The starting design was a nanobody modelled against the helices of a tetratricopeptide repeat protein from Bacillaceae.

Target: MNIRDLPFNMSYRFNEQLREVPINPHQMKQGIIYLKKRALEEEDECAAAKTYGHIGVYERILGELTSSERHLLLAIYLYDRHADTIGEFLNTIRLGHTYHWQEQWDKANETFQLLIEQLKADEDLHIYEDFVYQYYGKCLLDQRVVSRAHHYFQRALEIRLKKGDKELIESTNSCIRLCLNKLKHS

Starting nanobody: QVQLVESGGRLVQTGGSLRLSCAASGDIFSRRIWGWFRQAPGKEREFVAAILHRGSFAYYADSVAGRFTISRDNAKNTVALQMNSLKPEDTAIYYCAARVRKSGTKPSIYWGQGTQVTVSS

Predicted structure:
């Protein structure tokens, strides 16, 4: 399922804490209901896993964190069942981010540390290396571990500058600016 | 050849508890124990619980979530399924499963012989 084809406004903005806030929460919730129906009808388990991954992201944004965790674990399970290491990795990043919003700090930290170790062992996963650092940085920042957060945002920036994606670069620069403000006032 | 040995299945009363264990011969299969499935008479084998990322995460079927806990004992190289608040619907043969992940091909799934769990009303 291509998210761009949904008949619902699934867009969001970032607040001052750099968390996603839905522009239209009612339409995002309708979009989630639609995606759940399509996932149940889907016979291709990897296509269903992709849809459950999207559902998990939007549920986190709406604050439905228990449901987000459940759907991300389902996506990881389906990808693992089919030996799709990249799909499994991406959704484990998303799961770490959901643990972060749940304030399950030990689970979140352990998840991102696991992902960093996996990067050392598998070059195919490097497509998402900057996302691991960016999300771990956000997690550490909310734990008030500001110097380590800054370190990971710098690593993400280095990768994103090489990729040349202006939106991703600006996203990471915003995180770095927030870190520097906190370091000044500490 | 996979040698997965389930143990712990027996007759229990509704509301009771039971712990299943799965051990594998050989070091590679012990690290590849994936989860538990079950098959009730006349039904298809269905998913119960899985260990993901070598034990870092667990995933459960909706019908058992909150009642069953899958865990790995690395010292014994076993995987256990703790089953609480058992219902007659949980009556089934429970199979331990191991998976060998292969690049570019479908994973091979290896099944144990099964252990019978019967929950009486």
């Amino acid at each position: 399922m291509n998210i761009r084809d949904l008949p619902f406004n699934m867009s969001y903005r970032f607040n001052e804490q750099l968390r996603e806030v839905p522009i239209n929460p009612h339409q995002m919730k309708q979009g989630i209901i639609y995606l759940k129906k399509r996932a149940l009808e889907e016979e291709d388990e990897c296509a269903a896993a992709k849809t459950y991954g999207h559902i998990g992201v939007y549920e986190r944004i709406l604050g439905e964190l228990t449901s987000s965790e459940r759907h991300l674990l389902l996506a990881i399970y389906l990808y693992d069942r089919h030996a799709d290491t990249i799909g499994e990795f991406l959704n484990t990043i998303r799961l770490g981010h959901t643990y972060h919003w749940q304030e399950q700090w030990d689970k979140a930290n352990e998840t991102f540390q696991l992902l960093i170790e996996q990067l050392k062992a598998d070059e195919d996963l490097h497509i998402y290396e900057d996302f691991v650092y960016q999300y771990y940085g956000k997690c550490l920042l909310d734990q008030r571990v500001v110097s380590r957060a800054h370190h990971y945002f710098q690593r993400a920036l280095e990768i994103r500058l090489k990729k040349g994606d202006k939106e991703l670069i600006e996203s990471t620069n915003s995180c770095i600016r927030l870190c520097l403000n906190k370091l000044k006032h500490s | 050849q996979v040698q997965l040995v389930e143990s712990g299945g027996r007759l229990v009363q509704t509301g009771g508890s039971l712990r299943l264990s799965c051990a594998a011969s050989g070091d590679i299969f012990s690290r590849r124990i994936w989860g538990w499935f079950r098959q009730a008479p006349g039904k298809e084998r269905e998913f119960v619980a899985a260990i993901l990322h070598r034990g870092s995460f667990a995933y459960y079927a909706d019908s058992v979530a909150g009642r069953f806990t899958i865990s790995r004992d690395n010292a014994k190289n076993t995987v256990a399924l703790q089953m609480n608040s058992l219902k007659p619907e949980d009556t089934a043969i429970y199979y331990c499963a191991a998976r060998v992940r292969k690049s570019g091909t479908k994973p091979s799934i290896y099944w144990g012989q099964g252990t019978q769990v019967t929950v009486s009303s």

With each chain numbered sequentially, the binder's CDR2 residues Leu52, Phe57 and Tyr59 covered a largely hydrophobic surface that included target Leu73, Ile76, Tyr77 and Leu95. CDR1 and CDR3 met target Asp80, while framework Asp62 paired with target Arg70. All structures and binding changes here were computed, not measured in a lab.

The first mutant combined A58R and Y59F. Ala58 had grazed target Leu73, and Tyr59 had rested on Leu73, Leu74 and Tyr77. Bearing these swaps, the binder was predicted to bind far less strongly. It could not be placed reliably, leaving it unclear whether the bulky arginine or the missing hydroxyl mattered.

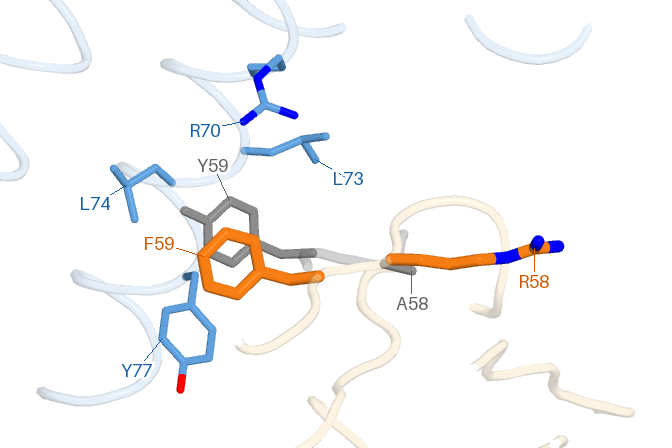
Y59F and A58R beside target Arg70, Leu73, Leu74 and Tyr77, with old side chains gray, new ones orange and target residues blue. Only one of the repeated predictions is pictured each time, with dashes for its possible hydrogen bonds; the text counts only contacts that most of the models share.

The next mutant carried I33S, R99W, G104K and K106E. Of the old residues, only Arg99 had steadily touched the target, forming a salt bridge with Asp80. According to the model, these swaps likely enhanced binding greatly, making this the best design so far. Trp99 lay against target Tyr77, Asp80 and Arg81, and both it and Ser33 hydrogen-bonded to Asp80. Binder Trp34 lost its contacts with that patch, while Lys104 and Glu106 stayed free. The new tryptophan may have suited the site by combining a broad ring with a hydrogen-bond donor.

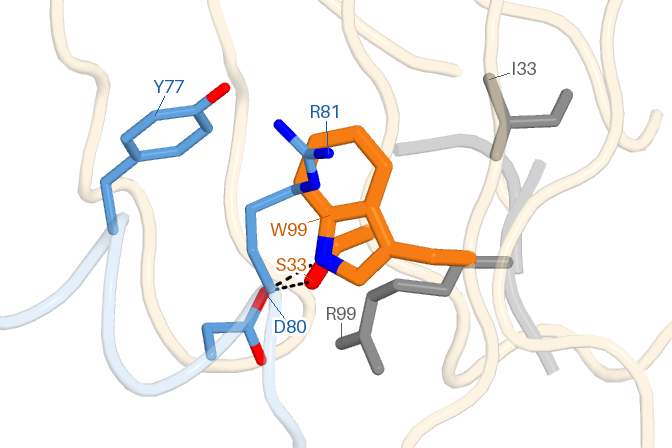
R99W and I33S beside target Tyr77, Asp80 and Arg81.

Onto that design went S33R, L52R, F57I and W99N. Ser33, Leu52 and Trp99 had surrounded target Asp80, while Phe57 had nestled by target Leu73 and Leu95. After these swaps, the binder was expected to bind far more loosely. No dependable pose emerged, though losing so much hydrophobic surface was a plausible cause.

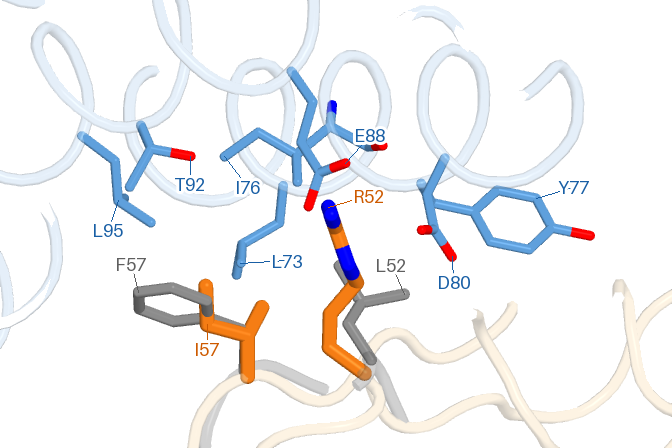
F57I and L52R, laid onto the earlier pose, near target Leu73, Ile76, Tyr77 and Leu95.

T105N and S108E changed CDR3 residues that had no lasting target contact. Following these swaps, the complex showed improved predicted binding, and the mutant became the best design so far. Asn105 formed a backbone-to-backbone hydrogen bond with target Ala83, and Lys104 gained a salt bridge to target Asp124, although binder Arg101 lost its salt bridges. Glu108 stayed free, so the benefit may have come from a resettled loop.

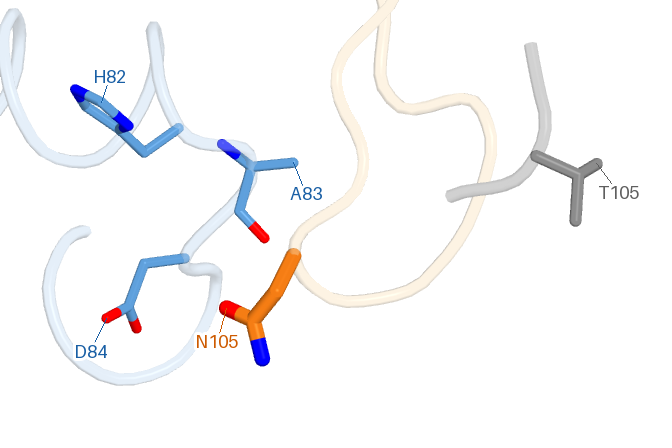
T105N near target His82, Ala83 and Asp84, with the old binder laid onto the new pose.

R101A and I109E came next. Arg101 had leaned on target Ala83, while Ile109 had no steady partner. With these swaps, the binder bound with about the same predicted strength, and they were set aside. Ala101 still touched target Ala83, and Glu109 paired with target Arg81. The long arginine seemed dispensable, unless the new salt bridge offset its loss.

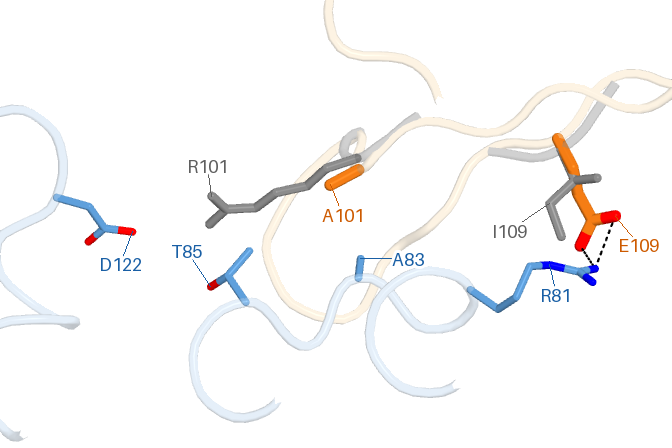
R101A and I109E with target Arg81, Ala83, Thr85 and Asp122.

Another mutant combined R54W, F57W, S103R and N105S. Arg54 had hydrogen-bonded to target Gln118, Phe57 had sat by target Leu73 and Leu95, and Ser103 had brushed target Ala83, the backbone partner of Asn105. The model indicated that these swaps likely diminished binding. Both tryptophans packed broadly, Trp54 hydrogen-bonding to target Glu88 and Trp57 to target Tyr99, but Arg103 and Ser105 made no steady contact. Losing the backbone bond may have outweighed the added packing.

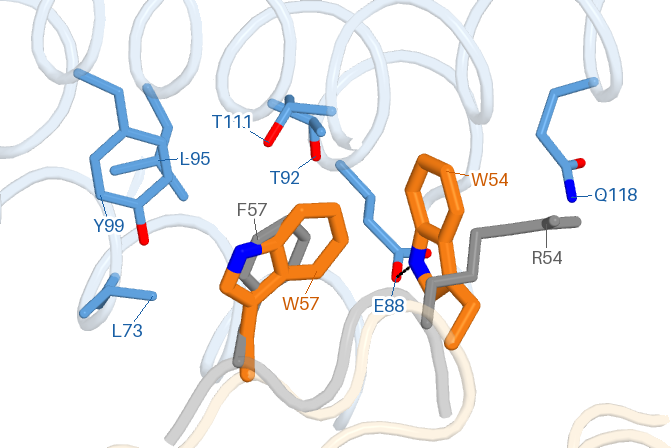
F57W and R54W among target Leu73, Glu88, Leu95, Tyr99 and Gln118.

H53G, A58T, R101K and P107V were then tried together. His53 had hydrogen-bonded to target Glu88, Ala58 had skimmed target Leu73, and Arg101 and Pro107 had met the target around Ala83. After these swaps, the modelled binder likely bound as before. Gly53 lost contact and binder Lys104 lost its salt bridge, but Lys101 added a hydrogen bond to target Thr85. Thr58 and Val107 sat like their predecessors, so gains and losses perhaps balanced.

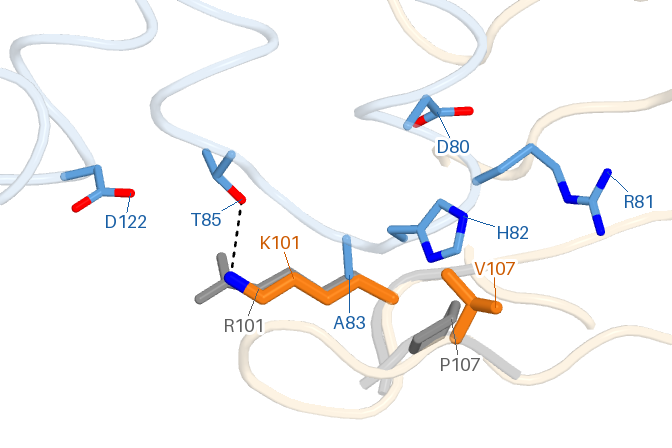
P107V and R101K beside target Arg81, His82, Ala83 and Thr85.

The next mutant joined H53G to R54I, F57R and E106N. His53 and Arg54 had held target Glu88 and Gln118, Phe57 had occupied its hydrophobic patch, and Glu106 had grazed target His82 and Ala83. Following these swaps, the complex showed impaired computed binding. Ile54 touched target Leu114 and Gln118, and Arg57 paired with target Glu88 but no longer covered Leu73 or Thr111. A salt bridge was possibly a poor trade for aromatic packing.

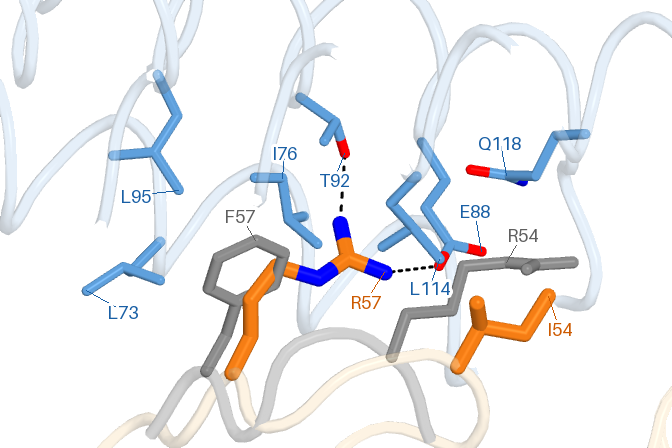
F57R and R54I among target Leu73, Glu88, Thr92, Leu95, Leu114 and Gln118.

A50G, L52K, F57W and Y59F all fell in CDR2, where the old residues had together covered target Leu73, Ile76, Tyr77 and their neighbors. Bearing these swaps, the binder was predicted to bind much less strongly. Trp57 and Phe59 still packed, but Gly50 lost target Tyr77, and Lys52 exchanged hydrophobic contacts for salt bridges to target Asp80 and Glu88. Again, charge pairing may have failed to replace close nonpolar contact.

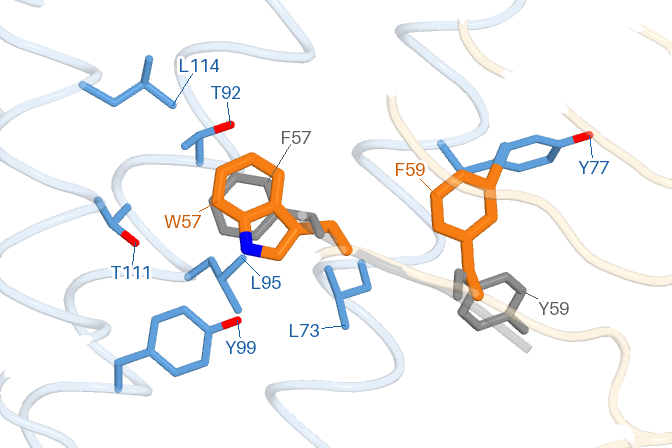
F57W and Y59F near target Leu73, Tyr77, Leu95 and Tyr99.

H53G and R54I were also tested by themselves, replacing the partners of target Glu88 and Gln118. From what the model said, they likely had little effect on binding. Gly53 made no steady contact, and Ile54 rested on target Leu114. This tolerance pointed to F57R or E106N as the source of the earlier decline, more plausibly F57R given its larger footprint.

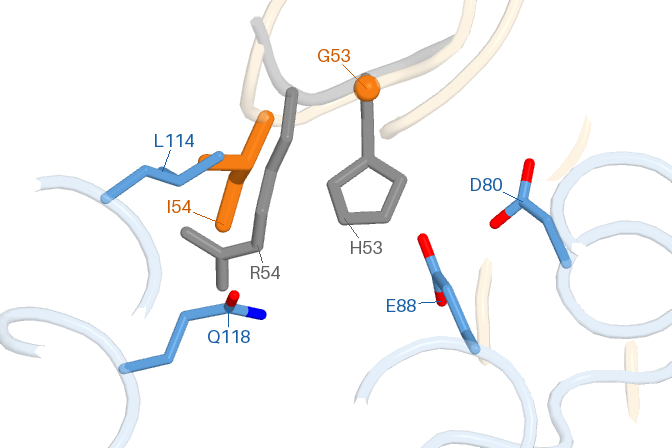
R54I and H53G with target Asp80, Glu88, Leu114 and Gln118.

S33G, W99F, S103H and P107I followed. Ser33 and Trp99 had hydrogen-bonded to target Asp80, while Ser103 and Pro107 had lain by target Ala83. After these swaps, the binder was expected to bind far more loosely. Ile107 kept the proline's contacts and Phe99 still met target Tyr77 and Arg81, but neither Phe99 nor Gly33 bonded to Asp80. That loss probably mattered, even though binder His53 switched to the aspartate. Binder Asn105 also lost its backbone bond.

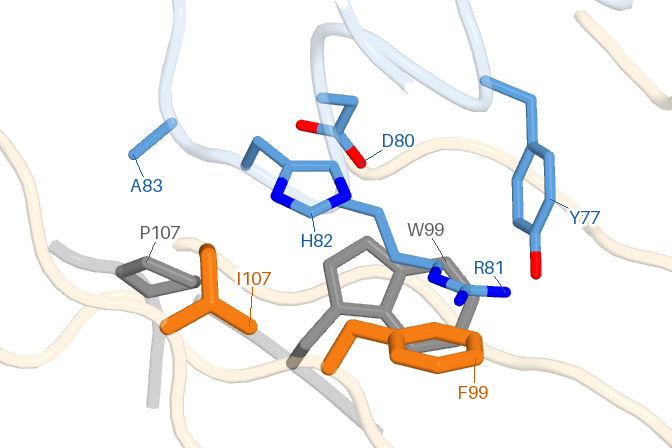
P107I and W99F beside target Tyr77, Asp80, Arg81, His82 and Ala83.

Another mutant carried R54V, W99M, K104Q and N105H, whose original residues had engaged target Gln118, Asp80, Asp124 and Ala83, respectively. Following these swaps, the complex showed sharply impaired predicted binding. Val54 touched target Leu114, and Met99 retained target Tyr77 and Arg81 but not Asp80. Gln104 and His105 only brushed the surface, suggesting that CDR3 had lost useful polar anchors.

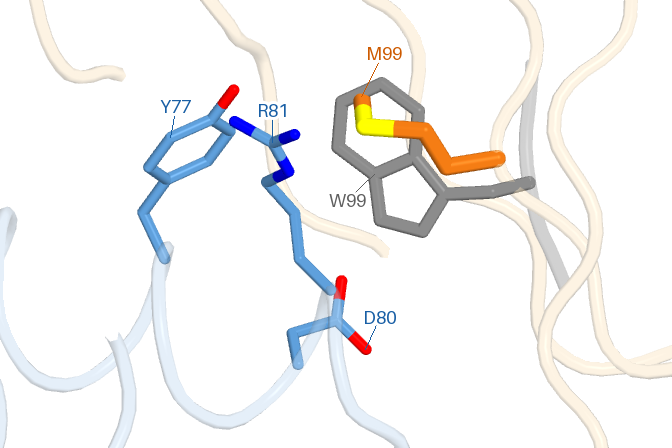
W99M beside target Tyr77, Asp80 and Arg81.

L52E was paired with S103V. Leu52 had pressed against target Ile76 and Tyr77, while Ser103 had scarcely reached target Ala83. With these swaps, the binder was computed to bind far less strongly. Its placement was uncertain, but a glutamate would plausibly fare badly on a hydrophobic patch near the target's acidic Asp80 and Glu88.

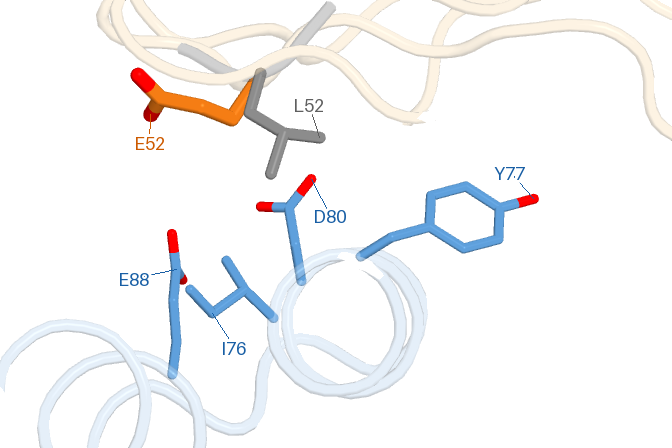
L52E near target Ile76, Tyr77, Asp80 and Glu88.

R54E, A58W, W99L and R101I came together. The old residues had touched target Gln118, Leu73 (lightly), the Asp80 patch and Ala83, respectively. By the model's account, these swaps likely diminished binding greatly. There was no trustworthy pose to inspect, although leucine, like phenylalanine and methionine, could not have supplied the side-chain hydrogen bond of binder Trp99.

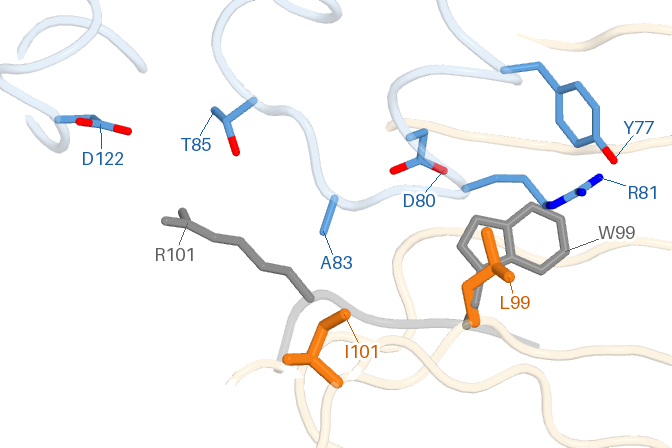
W99L and R101I, laid onto the earlier pose, near target Tyr77, Asp80, Arg81 and Ala83.

R101A and I109E returned alongside F29T and A58T. Arg101 had rested on target Ala83 and Ala58 had grazed target Leu73, while Phe29 and Ile109 had no steady partners. After these swaps, the binder was predicted to bind tighter and became the best design so far. Ala101 kept target Ala83, and Glu109 again paired with target Arg81. Since that pair alone had been neutral, F29T, A58T or both apparently contributed. The contacts did not explain how, as Thr29 stayed free and Thr58 hardly touched the target.

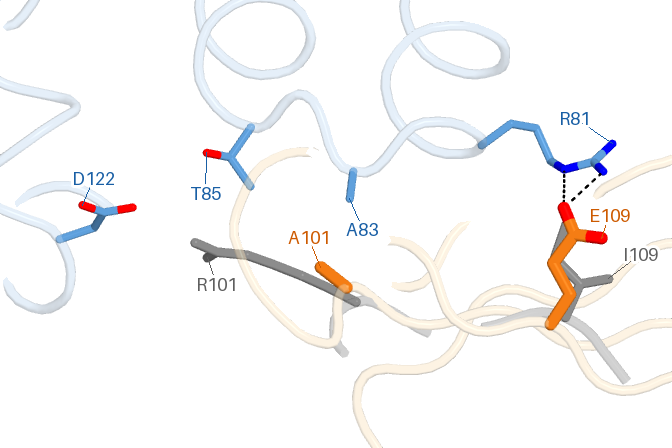
R101A and I109E near target Arg81, Ala83, Thr85 and Asp122.

This mutant was the best overall, with a confidently modelled interface and far better predicted binding than the start. It carried F29T, I33S, A58T, R99W, R101A, G104K, T105N, K106E, S108E and I109E.

Final nanobody: QVQLVESGGRLVQTGGSLRLSCAASGDITSRRSWGWFRQAPGKEREFVAAILHRGSFTYYADSVAGRFTISRDNAKNTVALQMNSLKPEDTAIYYCAAWVAKSKNEPEEYWGQGTQVTVSS

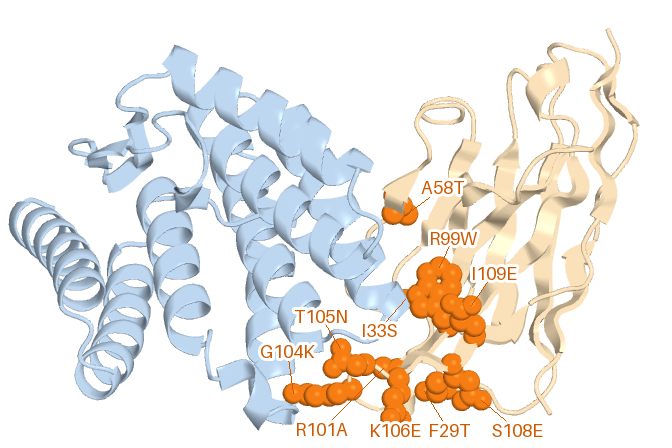
The final complex, with the target pale blue, the binder pale orange and side chains that differ from the start as orange spheres.

For this target, the predictions favored a hydrophobic binder face, with Phe47, Ala50 and Leu52 on target Tyr77 and the aromatic Phe57 and Tyr59 around target Leu73. They also favored hydrogen-bond donors for target Asp80, supplied by a small Ser33 and a broad Trp99. At the rim, the preferred design had Asn105 bonded through its backbone to target Ala83, and matched Asp62, Lys104 and Glu109 to the opposite charges of target Arg70, Asp124 and Arg81. Binder positions 53, 54 and 101 tolerated some change. Because swaps came in groups, individual roles remained inferences, but the predictions consistently disfavored mutants that put a charge at binder position 52 or replaced its Phe57, Tyr59 or Trp99.